Tuning an antibody Fv against a CULT domain

The target is a CULT domain-containing protein from Maridesulfovibrio.

Target sequence: MNNLSHPTAMSLLKTARDTNSSVRNGLQDDSELNTSKYEQFIICKECEHKLTKPTFAIQVNDSHEHSFFNPHGYVFQLRCFSNASGCLTEGPPSSEFTWFSGYSWQITFCGKCFSHLGWKFTSDSNSFFGLIKDKIKNSAK

Starting Fv, with VH and VL each numbered sequentially: VH: EVKLLESGGGLVKPGGSLKLSCTASGINLEKNLMSWVRQIPEKRLEWVASIEGEDFRNYPDSVAGRFTISRDNVRNILYLQMSSLRSEDTALYYCARLGSTDYWGQGTLVTVSS VL: DIVMTQAAFSNPVTLGTSASISCRSTKSHPPHMGVALLYWYLQKPGQSPQLLIYQLRFRASGVPNRFSSSGSGTDFTLRISRVEAEDVGVYYCAQQDGTRRTFGGGTKLEIK

Backbone model:
Amino acid sequence: MNNLSHPTAMSLLKTARDTNSSVRNGLQDDSELNTSKYEQFIICKECEHKLTKPTFAIQVNDSHEHSFFNPHGYVFQLRCFSNASGCLTEGPPSSEFTWFSGYSWQITFCGKCFSHLGWKFTSDSNSFFGLIKDKIKNSAK
Amino acid sequence: EVKLLESGGGLVKPGGSLKLSCTASGINLEKNLMSWVRQIPEKRLEWVASIEGEDFRNYPDSVAGRFTISRDNVRNILYLQMSSLRSEDTALYYCARLGSTDYWGQGTLVTVSS
Amino acid sequence: DIVMTQAAFSNPVTLGTSASISCRSTKSHPPHMGVALLYWYLQKPGQSPQLLIYQLRFRASGVPNRFSSSGSGTDFTLRISRVEAEDVGVYYCAQQDGTRRTFGGGTKLEIK
Repeated sequence: MNNLSHPTAMSLLKTARDTNSSVRNGLQDDSELNTSKYEQFIICKECEHKLTKPTFAIQVNDSHEHSFFNPHGYVFQLRCFSNASGCLTEGPPSSEFTWFSGYSWQITFCGKCFSHLGWKFTSDSNSFFGLIKDKIKNSAK
Repeated sequence: EVKLLESGGGLVKPGGSLKLSCTASGINLEKNLMSWVRQIPEKRLEWVASIEGEDFRNYPDSVAGRFTISRDNVRNILYLQMSSLRSEDTALYYCARLGSTDYWGQGTLVTVSS
Repeated sequence: DIVMTQAAFSNPVTLGTSASISCRSTKSHPPHMGVALLYWYLQKPGQSPQLLIYQLRFRASGVPNRFSSSGSGTDFTLRISRVEAEDVGVYYCAQQDGTRRTFGGGTKLEIK
């Protein structure tokens, strides 16, 4: 399945920041409502809580997926999303050891079971969620 | 100002049951991850139960099947129902909201002894 | 299962000097981006625990900047510069895993 050739995560995030667009996004009232019974979610692997939707998937630095090493042998494989309403973000933004230049991070949990799912990344102009691939899955529907 | 006040502690024989209460003001228990944490006198703290939202509850193996956390959303009271109590359950039991901002009650003492 | 280990007593310190309190975890974590989910608490005599540090490096509201925390892998340290008499108490580390908290055994801060 072809991801939409969208220009960048910043373009998608800027559109999502428009307060009028958030109202329009909440008013999907014709054929999109008819497809809601087929709607896929990205859910928490531990507790199946709905975190985000595939339609919020974005590319950051020309990729949807990113791999980051740490000195203890873990590889964090992240998927990037413009929105993750099912997640809980805690703490102040920090740029210490950030993986995305120009972005600060905030640790992000599943809003139900508090599993650590990744981070919210915020810059001067936009934000996105990097969710750990091994801790999320597509819903069965 | 957030206040958490535990009650219901006391002396109970092994195998007995006890229900602890935590009355909360200044915080909505339904909208927060709430926990019970116990402290064996002069020893470490041990998490024993958490509740989040409508149906999410979690326990360590040491108390699973014996302890039940619950909440009355109308009265804003957190509960810990304890059954099949053992001497090692003797502790000061705290009601707590844990996270980047924490709140703790003063604790209620449970003594399990013959 | 995570086990957090602390010495029961710190090395005694003189008021106004620095103290360090160590915590060891059986589970290794990088220091990056809050992943360790490490917490420090102070319990003063007769009081409930109070949060000092969350997510390894963030000070809780009202905690002075003379408290700091660092660490990586299995080893974590709370550092207290310019120790004051009011800092007396037992210091606990803890790690979060979901809704769980696993606490260390506590380290009593001693002043000469």

All structures and binding effects described here are computed predictions, not measurements.

The first variant combines VH Phe56→Asp, VL Pro30→His and VL Gln96→Ile. (Residues without a VH or VL label are the target's.) VH Phe56 rests on Lys112 and Cys113, VL Pro30 on Asn70, and VL Gln96 on Phe109. With these swaps in place, the target is predicted to be engaged far worse than by the starting design. No reliable pose emerges, so the cause is unclear, though a small, charged aspartate may poorly replace a ring.

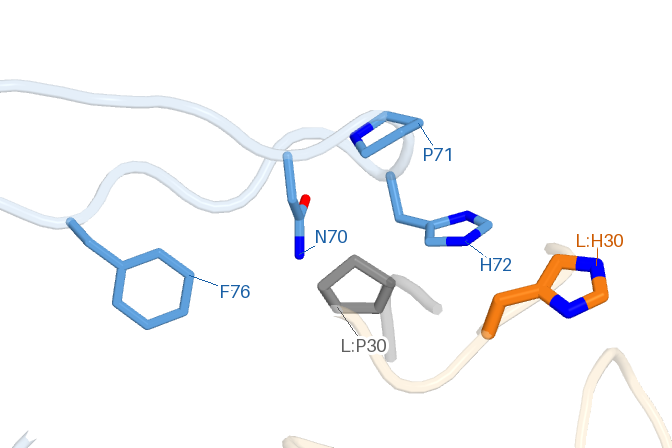
VL Pro30→His near target Asn70, Pro71 and His72, with the old side chain gray, the new one orange and target residues blue. These views use one predicted model apiece and draw its polar contacts as dashes; only those that persist from model to model count as bonds in the text.

The starting design remains the current lead, and next takes VH Ser100→Thr, VL Leu37→Arg and VL Tyr54→Val. The serine grazes Glu90, the leucine packs against Ile107 and Phe109, and the tyrosine lies on Pro92. Assuming the binder acquires all three, the complex is expected to be far less stable. Its geometry is uncertain, but a charge on a greasy patch and a lost ring over proline are both plausible costs.

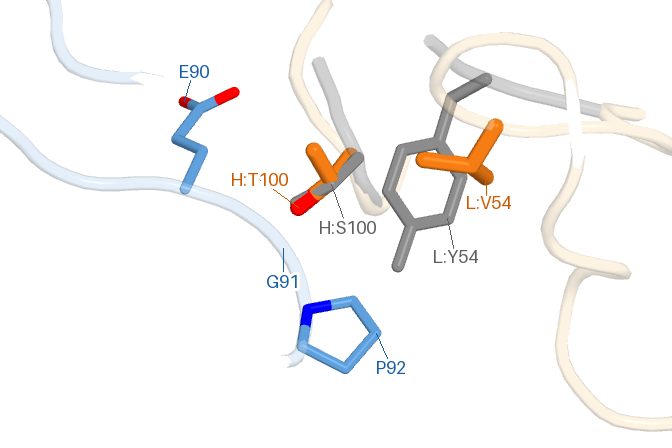
VH Ser100→Thr and VL Tyr54→Val, laid onto the earlier pose beside target Glu90, Gly91 and Pro92.

Then come VH Leu33→Phe, VL Lys27→Leu and VL His32→Trp. VH Leu33 touches Phe114, VL His32 touches Phe97, and VL Lys27 has no steady partner. This set greatly weakens predicted affinity. The larger rings may crowd their sites, although there is no dependable pose to check.

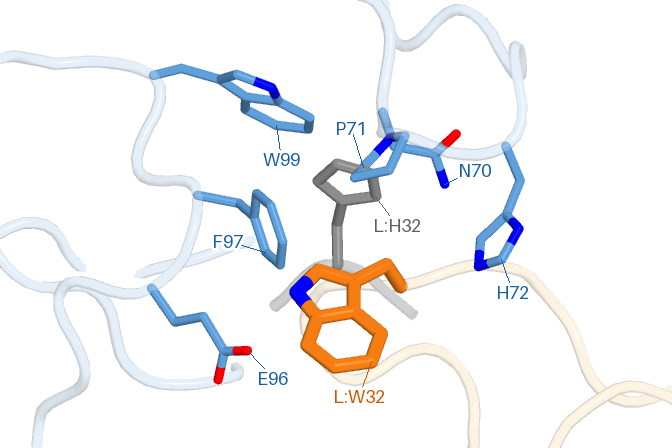
VL His32→Trp with target Pro71, His72, Phe97 and Trp99.

VH Leu33→Phe appears again, now with VL Arg57→Pro and VL Thr99→Gln. The leucine and threonine both contact Phe114, while the arginine forms a salt bridge with Glu96. The resulting Fv is modelled as a far looser binder than the current lead. It finds no convincing placement. Proline cannot keep the salt bridge, and the other swaps both add bulk around Phe114, so any could contribute.

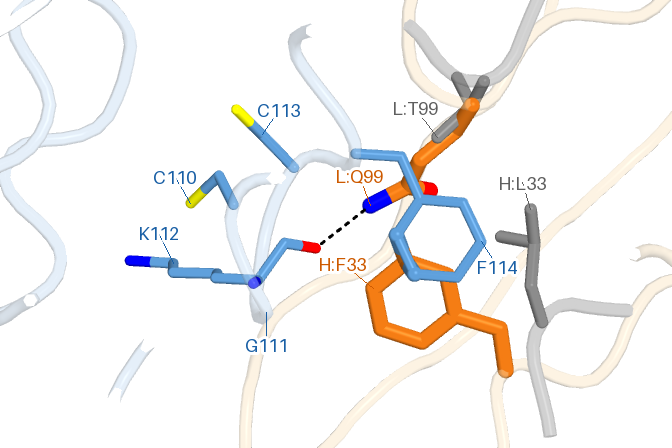
VH Leu33→Phe and VL Thr99→Gln around target Cys113 and Phe114.

Another variant makes VH Leu33→Trp, VL Phe58→His and VL Gln96→Thr. The original residues cover, respectively, Phe114, a patch of Pro92, Ser94 and Trp105, and Phe109. If these are introduced, binding is predicted to weaken sharply. Again the pose is unresolved. Each aromatic tried at VH 33 accompanies a large drop, hinting at limited room, though none is tested alone.

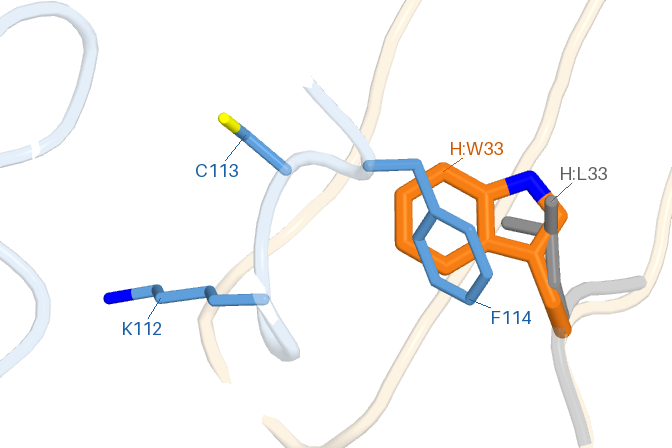
VH Leu33→Trp, laid onto the earlier pose by target Lys112, Cys113 and Phe114.

VL Pro30→His, VL Gly34→Glu and VL Phe58→Arg all fall in the light chain. The proline meets Asn70, the glycine only brushes Trp105 and Ile107, and the phenylalanine covers Pro92, Ser94 and Trp105. The model says the interface becomes much weaker. VL His30 hydrogen-bonds to Tyr74 and VL Arg58 to the backbone of Pro92, but VL Glu34 sits near the like-charged Glu96, and VL Leu37 and VL Gln55 both leave Ile107. Repulsion and lost packing probably outweigh the new bonds.

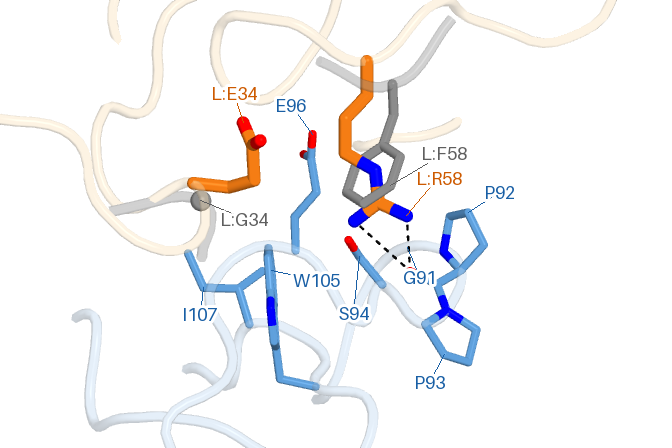
VL Phe58→Arg and VL Gly34→Glu among target Pro92, Glu96, Trp105 and Ile107.

Next are VH Glu52→Leu, VH Phe56→Leu and VL Thr99→Val. The glutamate packs against Lys112 and Phe114, the phenylalanine against Lys112 and Cys113, and the threonine against Phe114. With these in place, predicted engagement is worse than for the current lead. VL Val99 keeps its partner, but neither leucine reaches Lys112, and VL Met33 loses its backbone hydrogen bond to Trp119. Those losses may explain the decline.

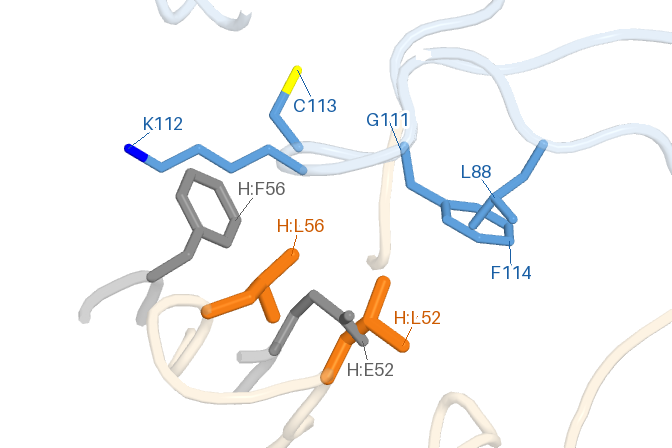
VH Glu52→Leu and VH Phe56→Leu beside target Lys112, Cys113 and Phe114.

The same heavy-chain pair flanking Lys112 now undergoes VH Glu52→Lys and VH Phe56→His, joined by VH Arg57→Ile at a position without steady contact. Assuming these changes, the complex is computed to be less stable. VH His56 keeps both partners, while VH Lys52 trades Lys112 for a hydrogen bond to the Gly111 backbone. Salt bridges appear elsewhere, but packing on Ile107 and Pro92 thins, which may matter more.

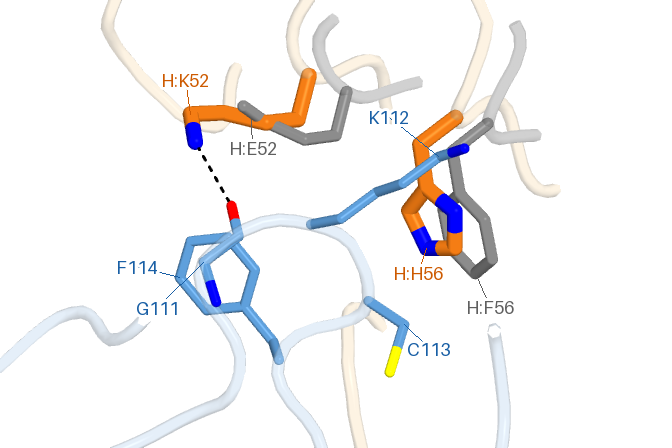
VH Glu52→Lys and VH Phe56→His with target Gly111, Lys112 and Cys113.

VH Glu52→Phe, VL Met33→Asn and VL Thr99→His follow. The glutamate and threonine share Phe114, and the methionine nestles among Phe97, Trp99, Trp105, Trp119 and Phe121. Predicted affinity falls steeply with this set. The pose shifts, VL Asn33 ends up against His6, and Phe114 is barely held. A short, polar amide probably cannot replace methionine in an aromatic pocket.

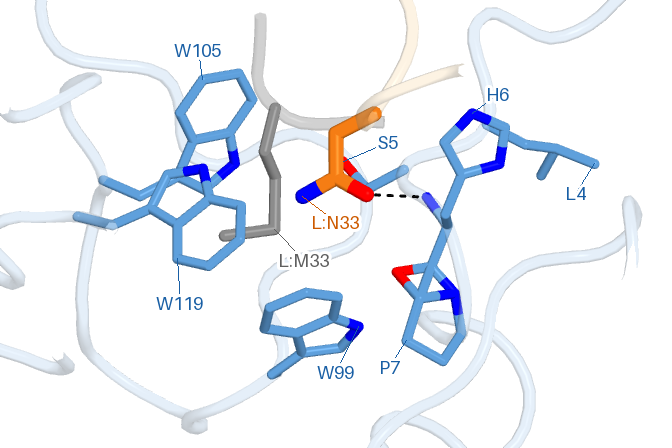
VL Met33→Asn with target His6, Trp99, Trp105 and Trp119.

The next variant brings VH Ser100→Lys at the edge of Glu90, VL Met33→Phe in the aromatic pocket, and VL Phe58→Trp over Pro92, Ser94 and Trp105. It is predicted to be a looser binder than the current lead. In a shifted pose, VH Lys100 has no steady partner and VL Trp58 keeps only Pro92. VL Phe33 touches Pro71, Phe97 and Trp105 but misses Trp99 and Trp119, suggesting that hydrophobicity needs the right shape too.

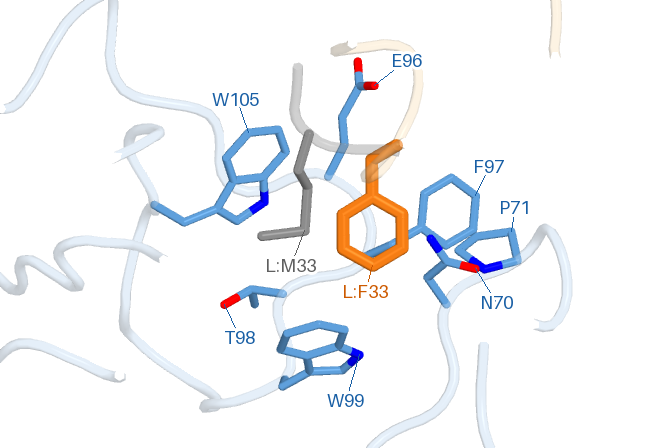
VL Met33→Phe near target Pro71, Phe97 and Trp105, with the old binder laid onto the new pose.

VL Gly34→Pro and VL Gly98→Ser replace glycines that skim the Trp105 and Phe114 regions, respectively, while VL Leu37→Arg replaces the partner of Ile107 and Phe109. If all three are introduced, binding is expected to weaken greatly. No trustworthy pose results. As with the earlier arginine at VL 37, burying a charge is a suspect, though lost glycine flexibility could also count.

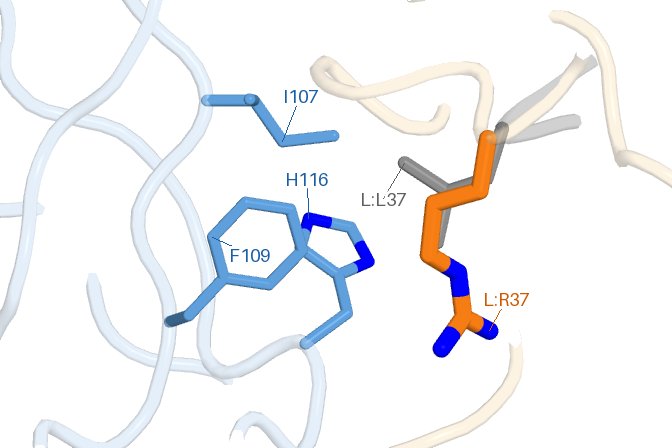
VL Leu37→Arg, laid onto the earlier pose near target Ile107, Phe109 and His116.

Now come VH Ser100→Asp beside Glu90, VL Met33→Leu in the aromatic pocket, and VL Arg57→Lys opposite Glu96. The model says these strengthen the interface, making this the current lead. VL Leu33 keeps the Trp119 backbone bond and every pocket partner except Phe121, and VL Lys57 keeps the salt bridge. VH Asp100 hydrogen-bonds to the Gly91 backbone despite the like charge of Glu90, VL Tyr54 gains Gly91, and VH Asp55 pairs with Lys112. The gain plausibly comes from adding contacts while preserving the core.

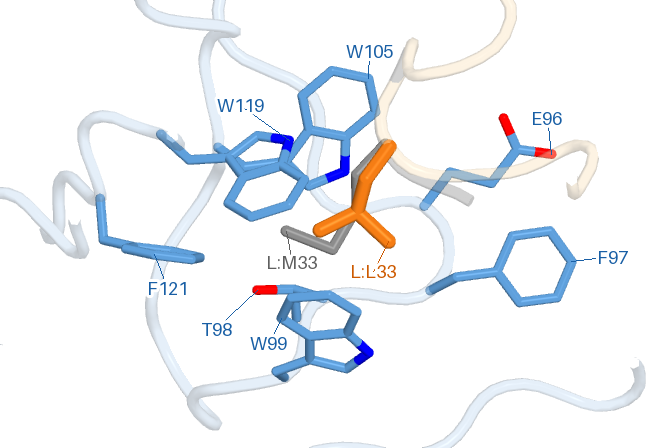
VL Met33→Leu among target Phe97, Trp99, Trp105 and Trp119.

On that new background, VH Asp100→Ser replaces the residue bonded to Gly91, VL Leu33→Pro the pocket residue, and VL Thr99→Val a neighbor of Phe114. With these in place, the target is predicted to be engaged far worse. The valine holds Phe114, but the Gly91 bond disappears and VL Pro33 reaches only Pro71 and Phe97. Proline is short and lacks a backbone NH, so it probably suits this pocket poorly.

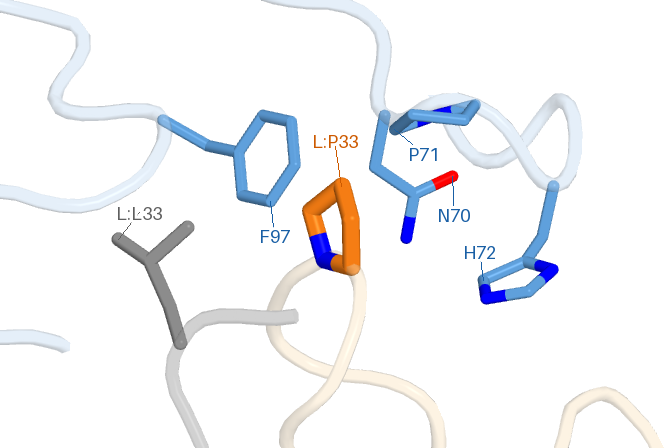
VL Leu33→Pro by target Pro71 and Phe97, with the old binder laid onto the new pose.

Another set is VH Thr101→Pro, VL Pro31→Phe and VL Tyr54→Arg. The threonine has no steady contact, the proline grazes His72, and the tyrosine lies across Gly91 and Pro92. Assuming these swaps, the modelled complex is far less stable. Without a settled pose the reason stays open, though both replacements of VL Tyr54 give up a flat ring suited to that surface.

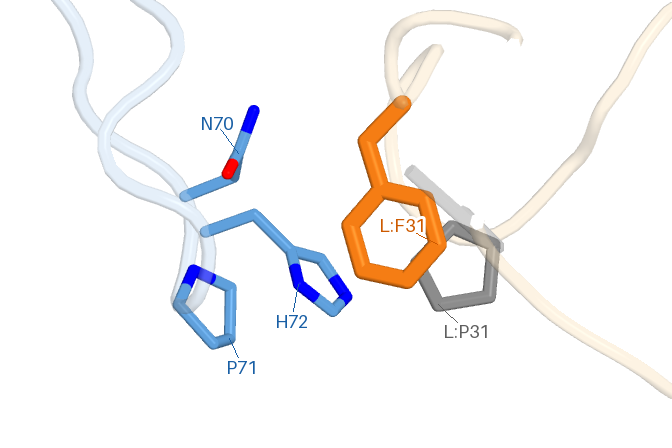
VL Pro31→Phe, laid onto the earlier pose near target Asn70, Pro71 and His72.

VH Phe56→Tyr adds a hydroxyl to the ring on Lys112 and Cys113, and VL Pro31→Val changes the residue skimming His72. The pair weakens predicted affinity. The tyrosine keeps both partners and VL Val31 gains a backbone hydrogen bond to Asn70, but the pose shifts and VL Leu33 leaves Trp99. Removing the proline may reshape the loop that fills the pocket.

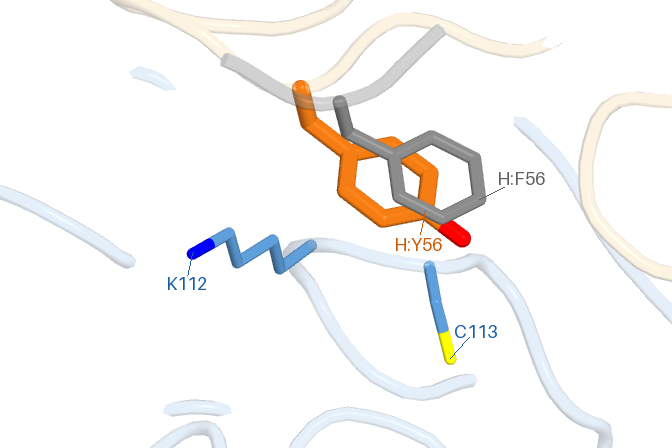
VH Phe56→Tyr against target Lys112 and Cys113.

VH Phe56→Tyr returns on Lys112 and Cys113, this time with VH Tyr103→Phe, which has no steady target contact, and VL Thr99→Val beside Phe114. This variant is predicted to bind more tightly and becomes the current lead. The swapped positions keep the same contacts, while VL Ser28 and VL Pro30 pick up Tyr74. Valine may suit the phenyl ring of Phe114, but it and VH Tyr56 also occur in weaker variants, so no single swap earns the credit.

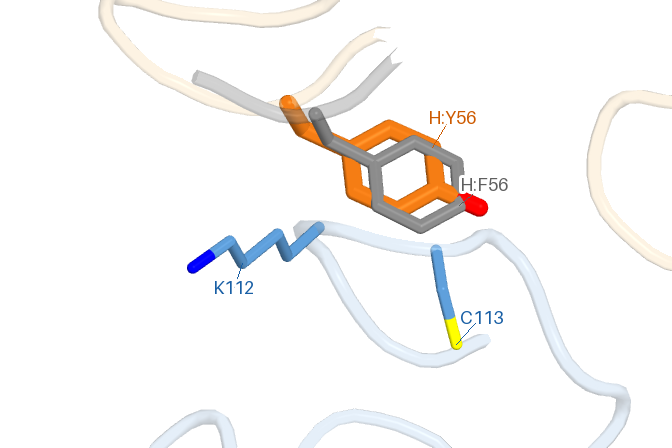
VH Phe56→Tyr alongside target Lys112 and Cys113.

VH Glu52→Thr shortens a side chain on Lys112 and Phe114, and VL Val35→Ala trims one on Phe76 and Trp119. If both are introduced, predicted binding improves, and they are carried forward. VH Thr52 keeps both partners and hydrogen-bonds to the Lys112 backbone, while VL Ala35 meets Trp105. As the pose shifts, VH Glu54 gains His49 and Lys112, and VL His32 trades Phe97 for Trp119. The VH Asp55 salt bridge and the VL Ser28 hydrogen bond are lost, but the smaller side chains may allow a closer fit.

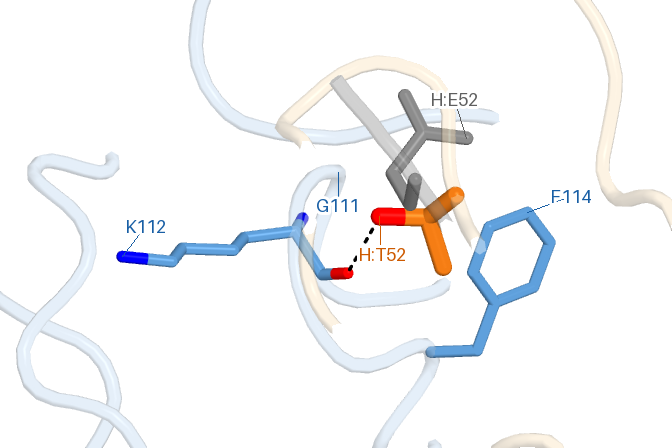
VH Glu52→Thr near target Gly111, Lys112 and Phe114.

That variant is the best overall, with a confidently modelled interface and far better predicted binding than the start. It carries Thr52, Tyr56, Asp100 and Phe103 in VH, and Leu33, Ala35, Lys57 and Val99 in VL.

Final sequence: VH: EVKLLESGGGLVKPGGSLKLSCTASGINLEKNLMSWVRQIPEKRLEWVASITGEDYRNYPDSVAGRFTISRDNVRNILYLQMSSLRSEDTALYYCARLGDTDFWGQGTLVTVSS VL: DIVMTQAAFSNPVTLGTSASISCRSTKSHPPHLGAALLYWYLQKPGQSPQLLIYQLKFRASGVPNRFSSSGSGTDFTLRISRVEAEDVGVYYCAQQDGVRRTFGGGTKLEIK

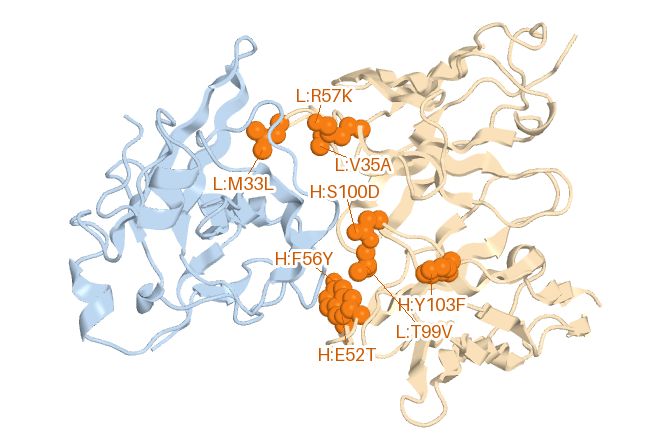
The final complex, with the target pale blue, the binder pale orange and side chains that differ from the start as orange spheres.

For this target, the predictions favor a flexible aliphatic side chain at VL 33, reaching among Phe97, Trp99, Trp105 and Trp119, with a small neighbor at VL 35. They favor keeping VL Leu37 on Ile107 and Phe109, rings at VL 54 and VL 58 over Pro92, and a positive charge at VL 57 for Glu96. Around Lys112, Cys113 and Phe114, they prefer modest side chains at VH 33, VH 52 and VL 99, plus phenylalanine or tyrosine at VH 56. Aspartate at VH 100 supplies a bond to the Gly91 backbone.

Since the swaps come in groups, the warnings are inferences. The predictions argue against asparagine, proline or phenylalanine at VL 33, arginine on the hydrophobic patches, an acid at VL 34 near Glu96, and bulky rings crowding Phe114.